Designing a minibinder against a Peptostreptococcaceae single-stranded DNA-binding protein

Target sequence: MNNVCLVGRLTKDPEFKYIPKSGTPVATFTIAIDRDYVNKEGQKETDFIPVEVMGKSAEYCASYITKGRLVALKGEIRVDSYTDKKTEEKKDIYESSYKDGNVFRK

Starting binder sequence: GPPYENGPGALESRRSKDGSREYIGDAVFDPNTDKVVLRVFDENFNVLEEGVMDDLTEENVEEAFDILEELLDEVEEAAQ

This is the structural model for those sequences.
């Protein structure tokens, strides 16, 4: 079983393309995930996780999510054989109600 | 398409068993009711099923996906 749930903010607008051979839509983006606490220097540490979405959901991402949006995603961890990155996340994305500066406060 | 820019949301998709269809689930805050509406769409963005929850936060996002998974199960069962 390869299943992960992550919540983070887009660092840039998604990039979108069609795979030339199959015509499959692909959206790629990176989410920033803040650690739960500040370190001794008063700074939050941030993890950056690349995400790849394929199919109709990729069209959805490219149309409706943008830089700075907080999203929740559910999917699987993959190793991308065309990059040196060890983890590539993605199938599903999430979006939550959010205020400037971070974590939900409803 | 769905209005995501100004409200809370979650997004999940599921392919049919044979890979020929894709269903899209989202969760969007409705300011008229102060509730979150969860929806499952077909590929033409027609709404197939709906659910509701009180809010969507980082702490309860798993509940949102549990509801979406249930709605997706219902849609896929009806299509088989």
């Amino acid at each position: 079983m390869n299943n992960v749930c992550l919540v983070g903010r887009l660092t840039k607008d998604p990039e979108f393309k069609y795979i030339p051979k199959s015509g499959t839509p692909v959206a790629t983006f990176t989410i920033a995930i803040d650690r739960d606490y500040v370190n001794k220097e008063g700074q939050k540490e941030t993890d950056f996780i690349p995400v790849e979405v394929m199919g109709k959901s990729a069209e959805y991402c490219a149309s409706y999510i943008t830089k700075g949006r907080l999203v929740a995603l559910k999917g699987e961890i993959r190793v991308d054989s065309y990059t040196d990155k060890k983890t590539e996340e993605k199938k599903d994305i999430y979006e939550s109600s959010y205020k400037d500066g971070n974590v939900f406060r409803k | 398409g769905p209005p995501y820019e100004n409200g809370p949301g979650a997004l999940e998709s599921r392919r049919s068993k044979d890979g020929s269809r894709e269903y899209i689930g989202d969760a969007v805050f409705d300011p008229n009711t102060d509730k979150v509406v969860l929806r499952v769409f077909d590929e033409n963005f027609n709404v197939l099923e709906e659910g509701v929850m009180d809010d969507l936060t980082e702490e309860n996002v798993e509940e949102a996906f549990d509801i979406l998974e249930e709605l997706l199960d219902e849609v896929e069962e009806a299509a088989q």

The structures and binding effects described here, however plausible, were computed and not measured.

1. With P8→I in a loop of the starting binder, predicted affinity for the target rose greatly. The starting binder had no reliable placement, whereas I8 lay against target strand residues L70, V71 and A72. Its branched hydrocarbon probably suited this nonpolar patch, and removing proline may also have freed the backbone. This design became the template, the best so far, on which further substitutions were made and judged.

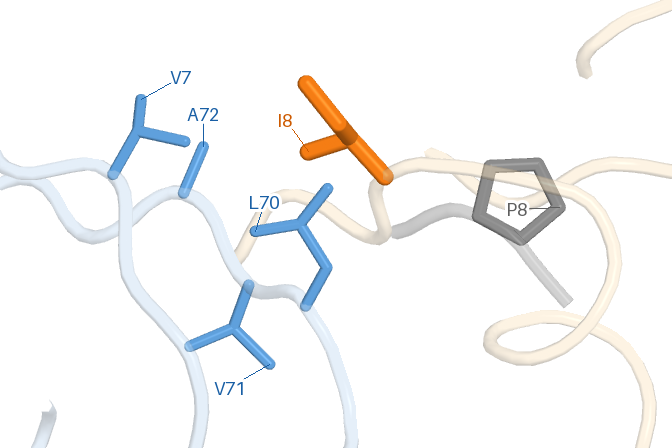
P8→I beside target V7, L70, V71 and A72, with the old side chain gray, the new one orange and target residues blue. These views use one predicted model apiece and draw its polar contacts as dashes; the description keeps to bonds found in a majority of the models.

2. Our model estimated that Y4→D, in the same loop, left binding essentially unchanged. Y4 had only grazed target L70, while D4 formed a salt bridge with target R9. The binder also shifted, and its E22 lost contact with target G55, which may have offset the new charge pair. The template kept Y4.

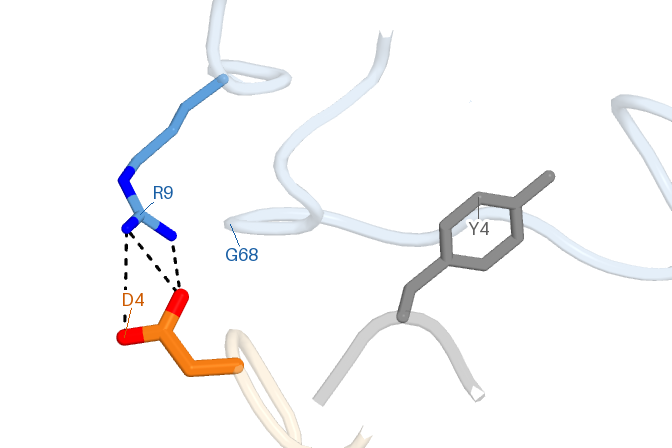
Y4→D with target R9 and G68.

3. Binding under F65→V, in the binder's helix, was predicted to be severely impaired. F65 had covered target C5, A72, L73 and K74, and with valine the binder could no longer be placed reliably. Valine is also hydrophobic, but it was probably too short to span this stretch of sheet. F65 stayed.

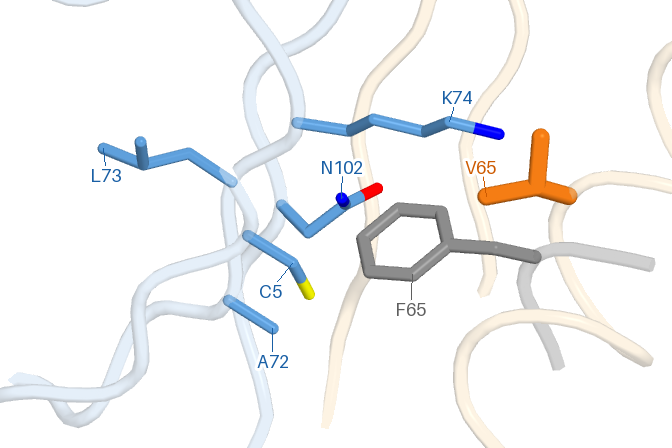
F65→V with target C5, A72, L73, K74 and N102.

4. In the event of R14→D, in the binder's first strand, affinity was expected to decrease. R14 had no consistent partner, and D14 merely brushed target G101 and F104. The binder moved: its E43 gained a backbone hydrogen bond to target K56, but I8 left target A72 and E22 lost its hydrogen bonds to target S57. The charge reversal seemed to act indirectly, through the binder's placement, and was dropped.

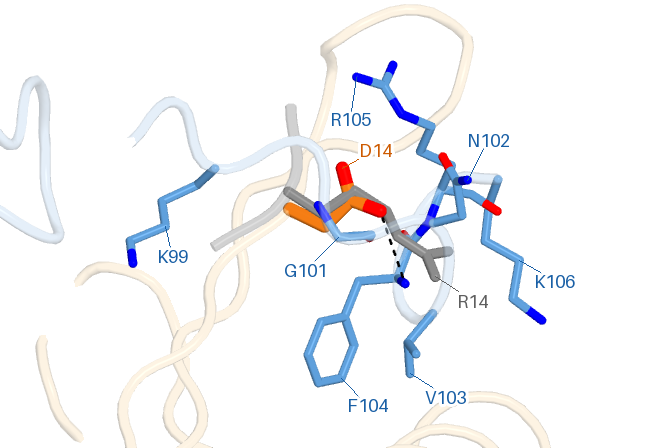
R14→D with target K99 and G101 through K106.

5. Our model estimated that I24→T, in the binder's second strand, diminished binding. I24 had rested on target helix residues K56, S57 and Y60, whereas T24 offered a hydrogen bond to S57. In the shifted complex, binder F45 reached target K56, but binder E22 no longer bonded to S57. A small polar group was apparently a poor exchange for broad nonpolar contact, and I24 was retained.

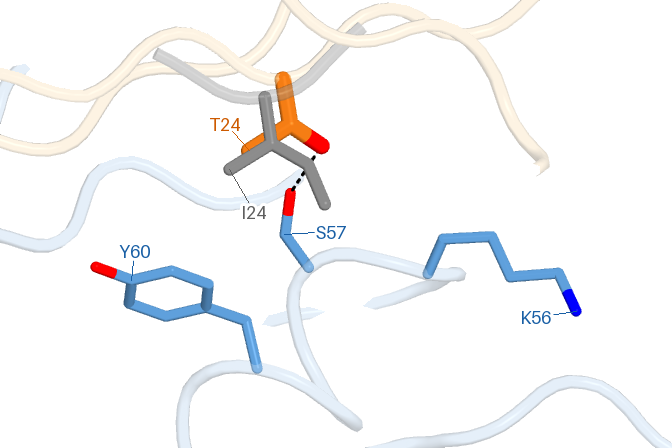
I24→T with target K56, S57 and Y60.

6. Predicted binding under F41→L, in the binder's third strand, was much weaker. F41 had made no lasting contact, yet L41 touched target Y60, and binder F45 gained target E59 and Y64. As the binder repositioned, however, its E22 left target G55 and its V61 left target V7. These losses hardly explained so large a fall. The template kept F41.

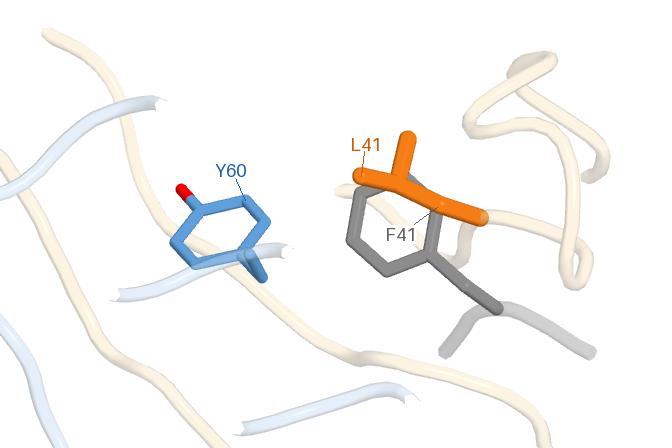
F41→L with target Y60.

7. With L11→I, in the binder's first strand, computed affinity stayed put. Both isomers contacted target Y60 and L73 and paired backbones with target A72, but I11 added target I65 and gave up the backbone bond to target K74. Binder I8 and E43 gained contacts, while binder V61 left target V7 and the salt bridge from binder E69 to K74 disappeared. Gains and losses seemed to balance, and L11 remained.

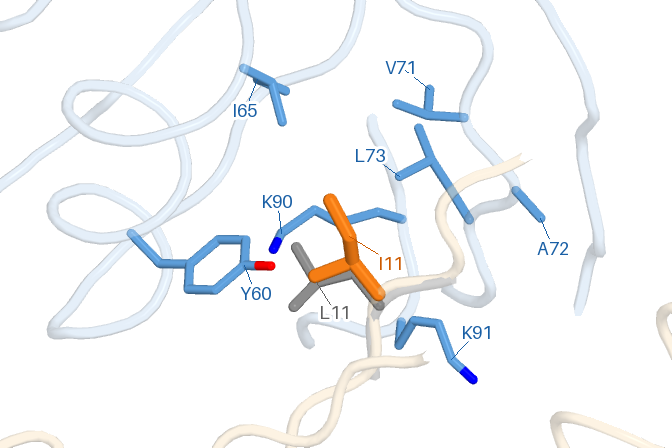
L11→I with target Y60, I65, V71, A72 and L73.

8. Our model estimated that G9→L, in the same strand, boosted binding greatly. Glycine and leucine made the same backbone hydrogen bonds to target L70 and A72, so the contacts did not explain the gain. Glycine is flexible and a poor strand former, and leucine may have steadied the pairing while adding a nonpolar side chain near the target. This design, carrying I8 and L9, became the template.

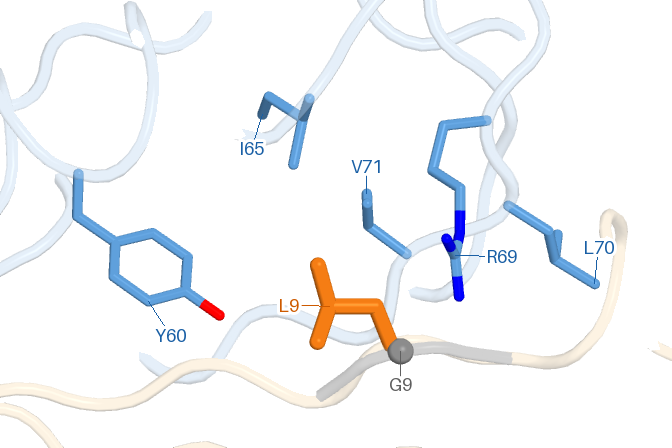
G9→L with target Y60, I65, R69, L70 and V71.

9. Under L9→F, modelled binding was impaired. F9 kept the backbone bonds and pressed against target Y60, I65, R69 and V71. But the binder shifted, its L11 losing the backbone bond to target K74, its E22 losing target G55 and its I24 losing target S57. The ring was probably too bulky to fit without displacing its neighbours, so L9 stayed.

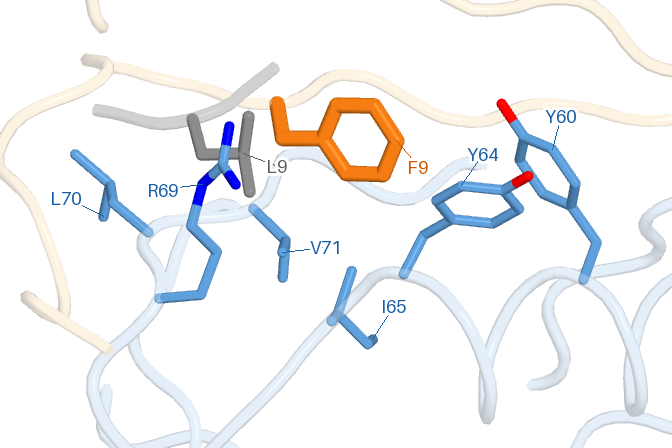
L9→F with target Y60, Y64, I65, R69, L70 and V71.

10. In the event of A10→M, affinity was expected to hold steady. A10, in the binder's pairing strand, had scarcely reached target A72, and the longer methionine made fuller contact. That benefit may have been cancelled by a shift that cost binder L11 its backbone bond to target K74. The substitution was not carried forward.

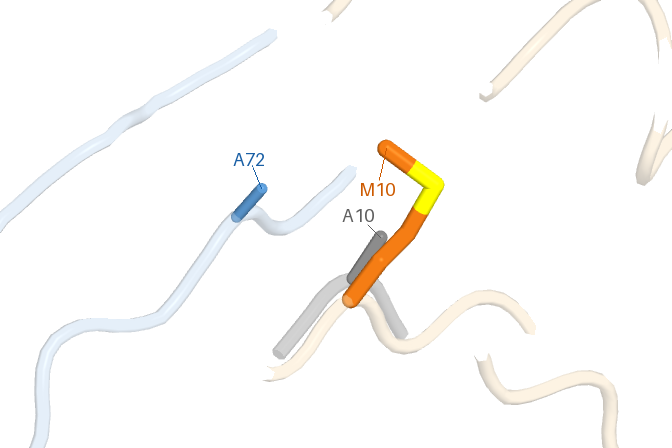
A10→M with target A72.

11. Our model estimated that L11→I, now on the template containing L9, did not appreciably change binding. I11 preserved the contacts with target Y60, L73 and A72 but again lacked the backbone bond to target K74. Binder I8 gained target V7, while binder E12 left K74 and binder E22 lost a hydrogen bond to target S57. Either isomer appeared acceptable here, and L11 was kept.

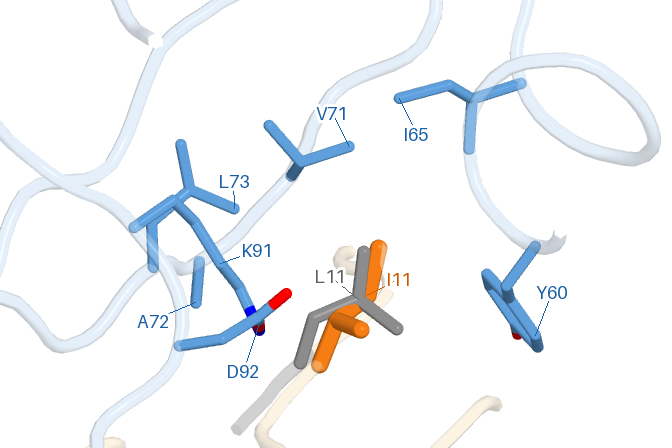
L11→I with target Y60, I65, V71, A72 and L73.

12. Binding under N6→D, in the binder's N-terminal loop, was predicted to be preserved. Neither residue held a persistent contact with the target. Although target R9 was nearby, the added negative charge found no stable partner, and the template kept N6.

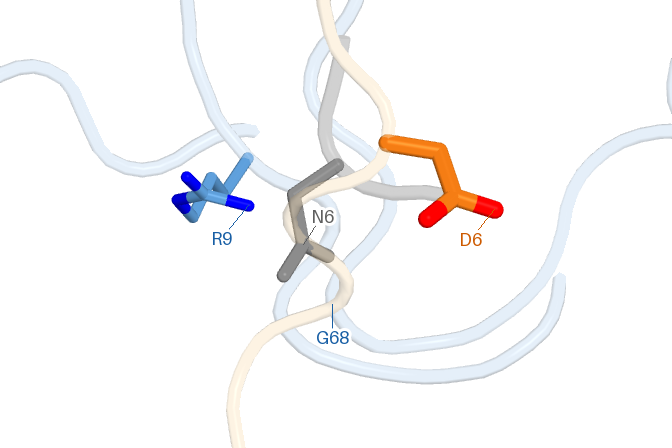
N6→D with target R9 and G68.

13. With E43→N, in another binder loop, expected affinity hardly moved. Both residues lay against target K56, and N43 added a backbone hydrogen bond to it. E43 had not formed a salt bridge with that lysine, which may be why its charge was dispensable. E43 remained.

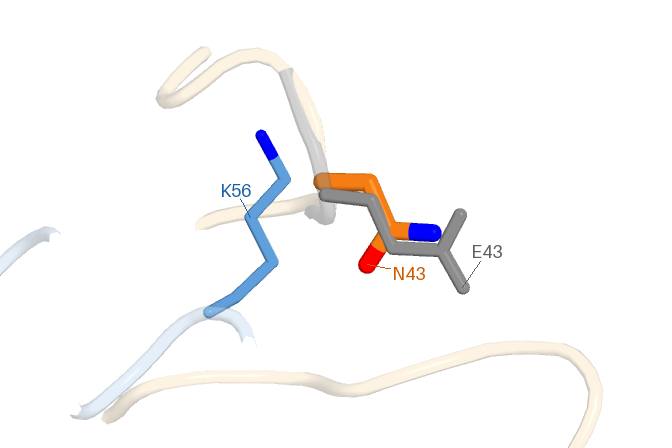
E43→N with target K56.

14. Our model estimated that L9→E weakened binding. E9 retained the backbone pairing, formed a salt bridge with target R69 and hydrogen-bonded to target Y60. The binder shifted, bringing its L11 onto target I65 and taking its E22 off target G55. Stripping water from a carboxylate in partly nonpolar surroundings probably cost more than the new bonds repaid. Taken with glycine and phenylalanine, this suggested a preference for a medium-sized aliphatic residue, and L9 stayed.

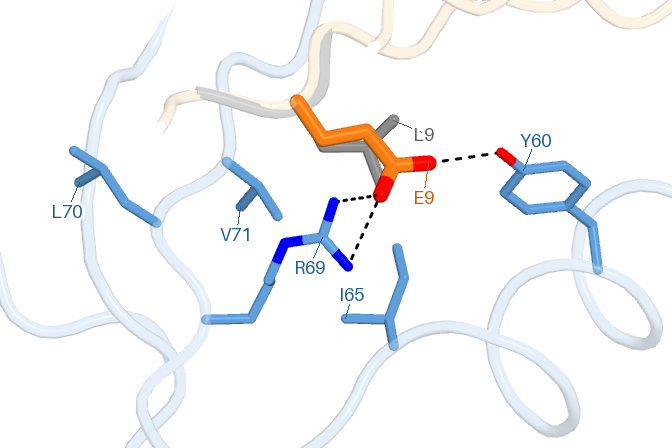
L9→E with target Y60, I65, R69, L70 and V71.

15. Under G7→A, just before the binder's first strand, computed binding was maintained. Alanine kept glycine's backbone hydrogen bond to target R69, while binder E5 and N6 gained hydrogen bonds to target R9. The loop evidently tolerated a side chain here, but the extra bonds brought no clear advantage, and alanine was not adopted.

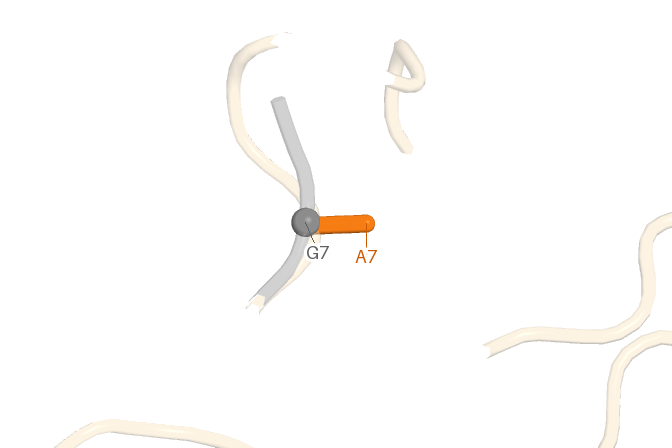
G7→A, with no target residue close enough to be drawn.

16. In the event of G7→N, affinity was predicted to increase. N7 likewise kept the backbone bond to target R69, and binder E5 and N6 again bonded to target R9. Since alanine had produced the same contacts without a gain, they did not account for the difference. Asparagine readily adopts turn conformations and may have suited the loop's shape better. The template now carried N7, I8 and L9.

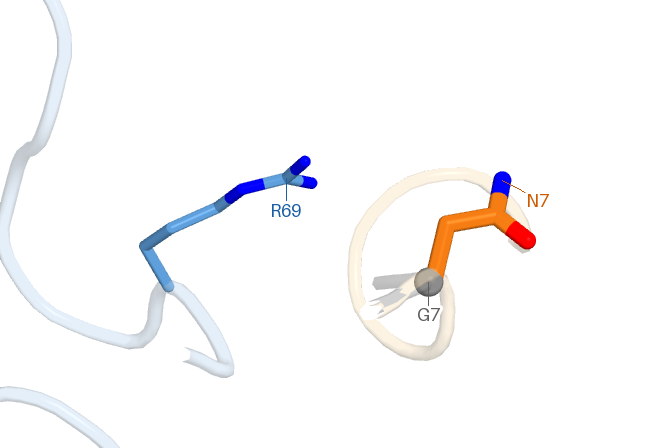
G7→N with target R69.

17. Our model estimated that D26→Q, in the binder's second strand, reduced binding. D26 had both touched and hydrogen-bonded to target Y60, whereas the longer, neutral glutamine met target F104 instead. The binder moved, separating its I24 from target S57 and Y60 and its E22 from target G55. The short carboxylate had probably helped seat this strand against the target helix, and it was retained.

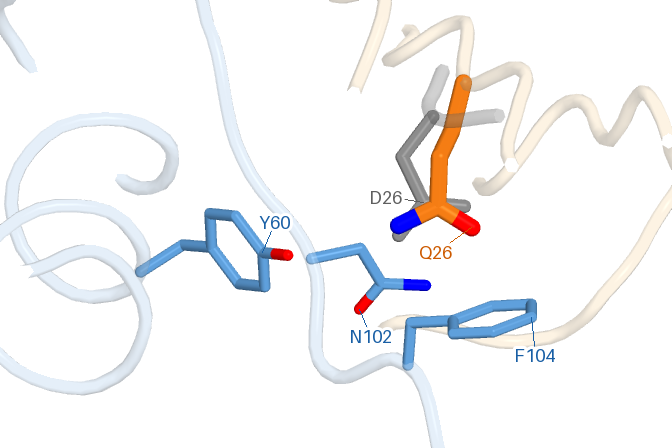
D26→Q with target Y60, N102 and F104.

18. Binding under F41→L, this time on the template containing N7 and L9, was predicted to be about the same. F41 had lightly touched target Y60; L41 made firmer contact, and binder F45 reached target Y64. Unlike in design 6, the binder held its position, perhaps because its first strand was now better anchored. The cost of a substitution could thus depend on the template. F41 was kept.

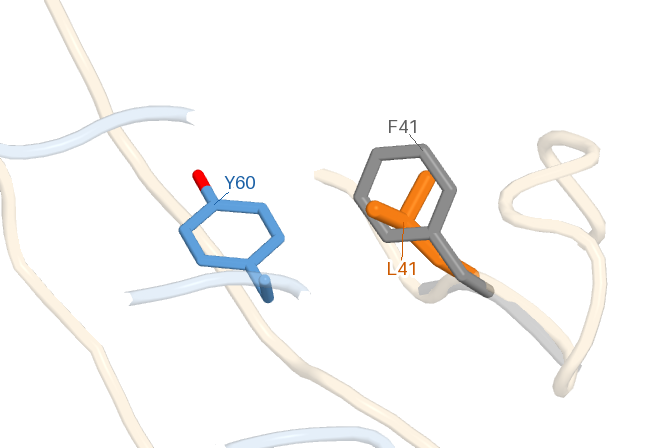
F41→L with target Y60.

The best overall was design 16, which combined G7→N, P8→I and G9→L and was predicted to bind far better than the starting binder, with a confidently modelled interface.

Final binder sequence: GPPYENNILALESRRSKDGSREYIGDAVFDPNTDKVVLRVFDENFNVLEEGVMDDLTEENVEEAFDILEELLDEVEEAAQ

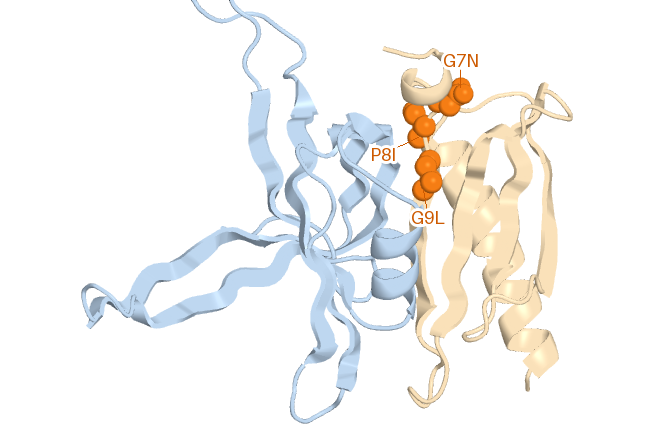
The final complex, with the target pale blue, the binder pale orange and side chains that differ from the start shown as orange spheres.

The predictions favored a binder that paired its backbone, through positions 9 and 11, with target L70, A72 and K74, and flanked that pairing with nonpolar side chains. In the final model, binder I8 covered target L70 and A72, L9 met target I65 and R69, and L11 met target Y60. Position 9 did best with leucine, while position 11 accepted leucine or isoleucine. Asparagine was preferred at position 7, in the loop that bonded to target R9 and R69.

The models also favored a large hydrophobic residue at binder position 65, where phenylalanine spanned target C5 and A72 through K74. Against the target helix, they favored nonpolar I24 and the short, hydrogen-bonding D26, both contacting target Y60. Binder E22, though never varied, bonded to target K56 and S57, and it lost contacts in many of the designs predicted to be weaker.

The predictions argued against proline at binder position 8, against glycine, phenylalanine or glutamate at 9, and against aspartate at 14, threonine at 24, glutamine at 26 and valine at 65. Leucine at 41 was neutral at best. Above all, they gave no reward for a new salt bridge or extra contact that came with displacing the rest of the interface.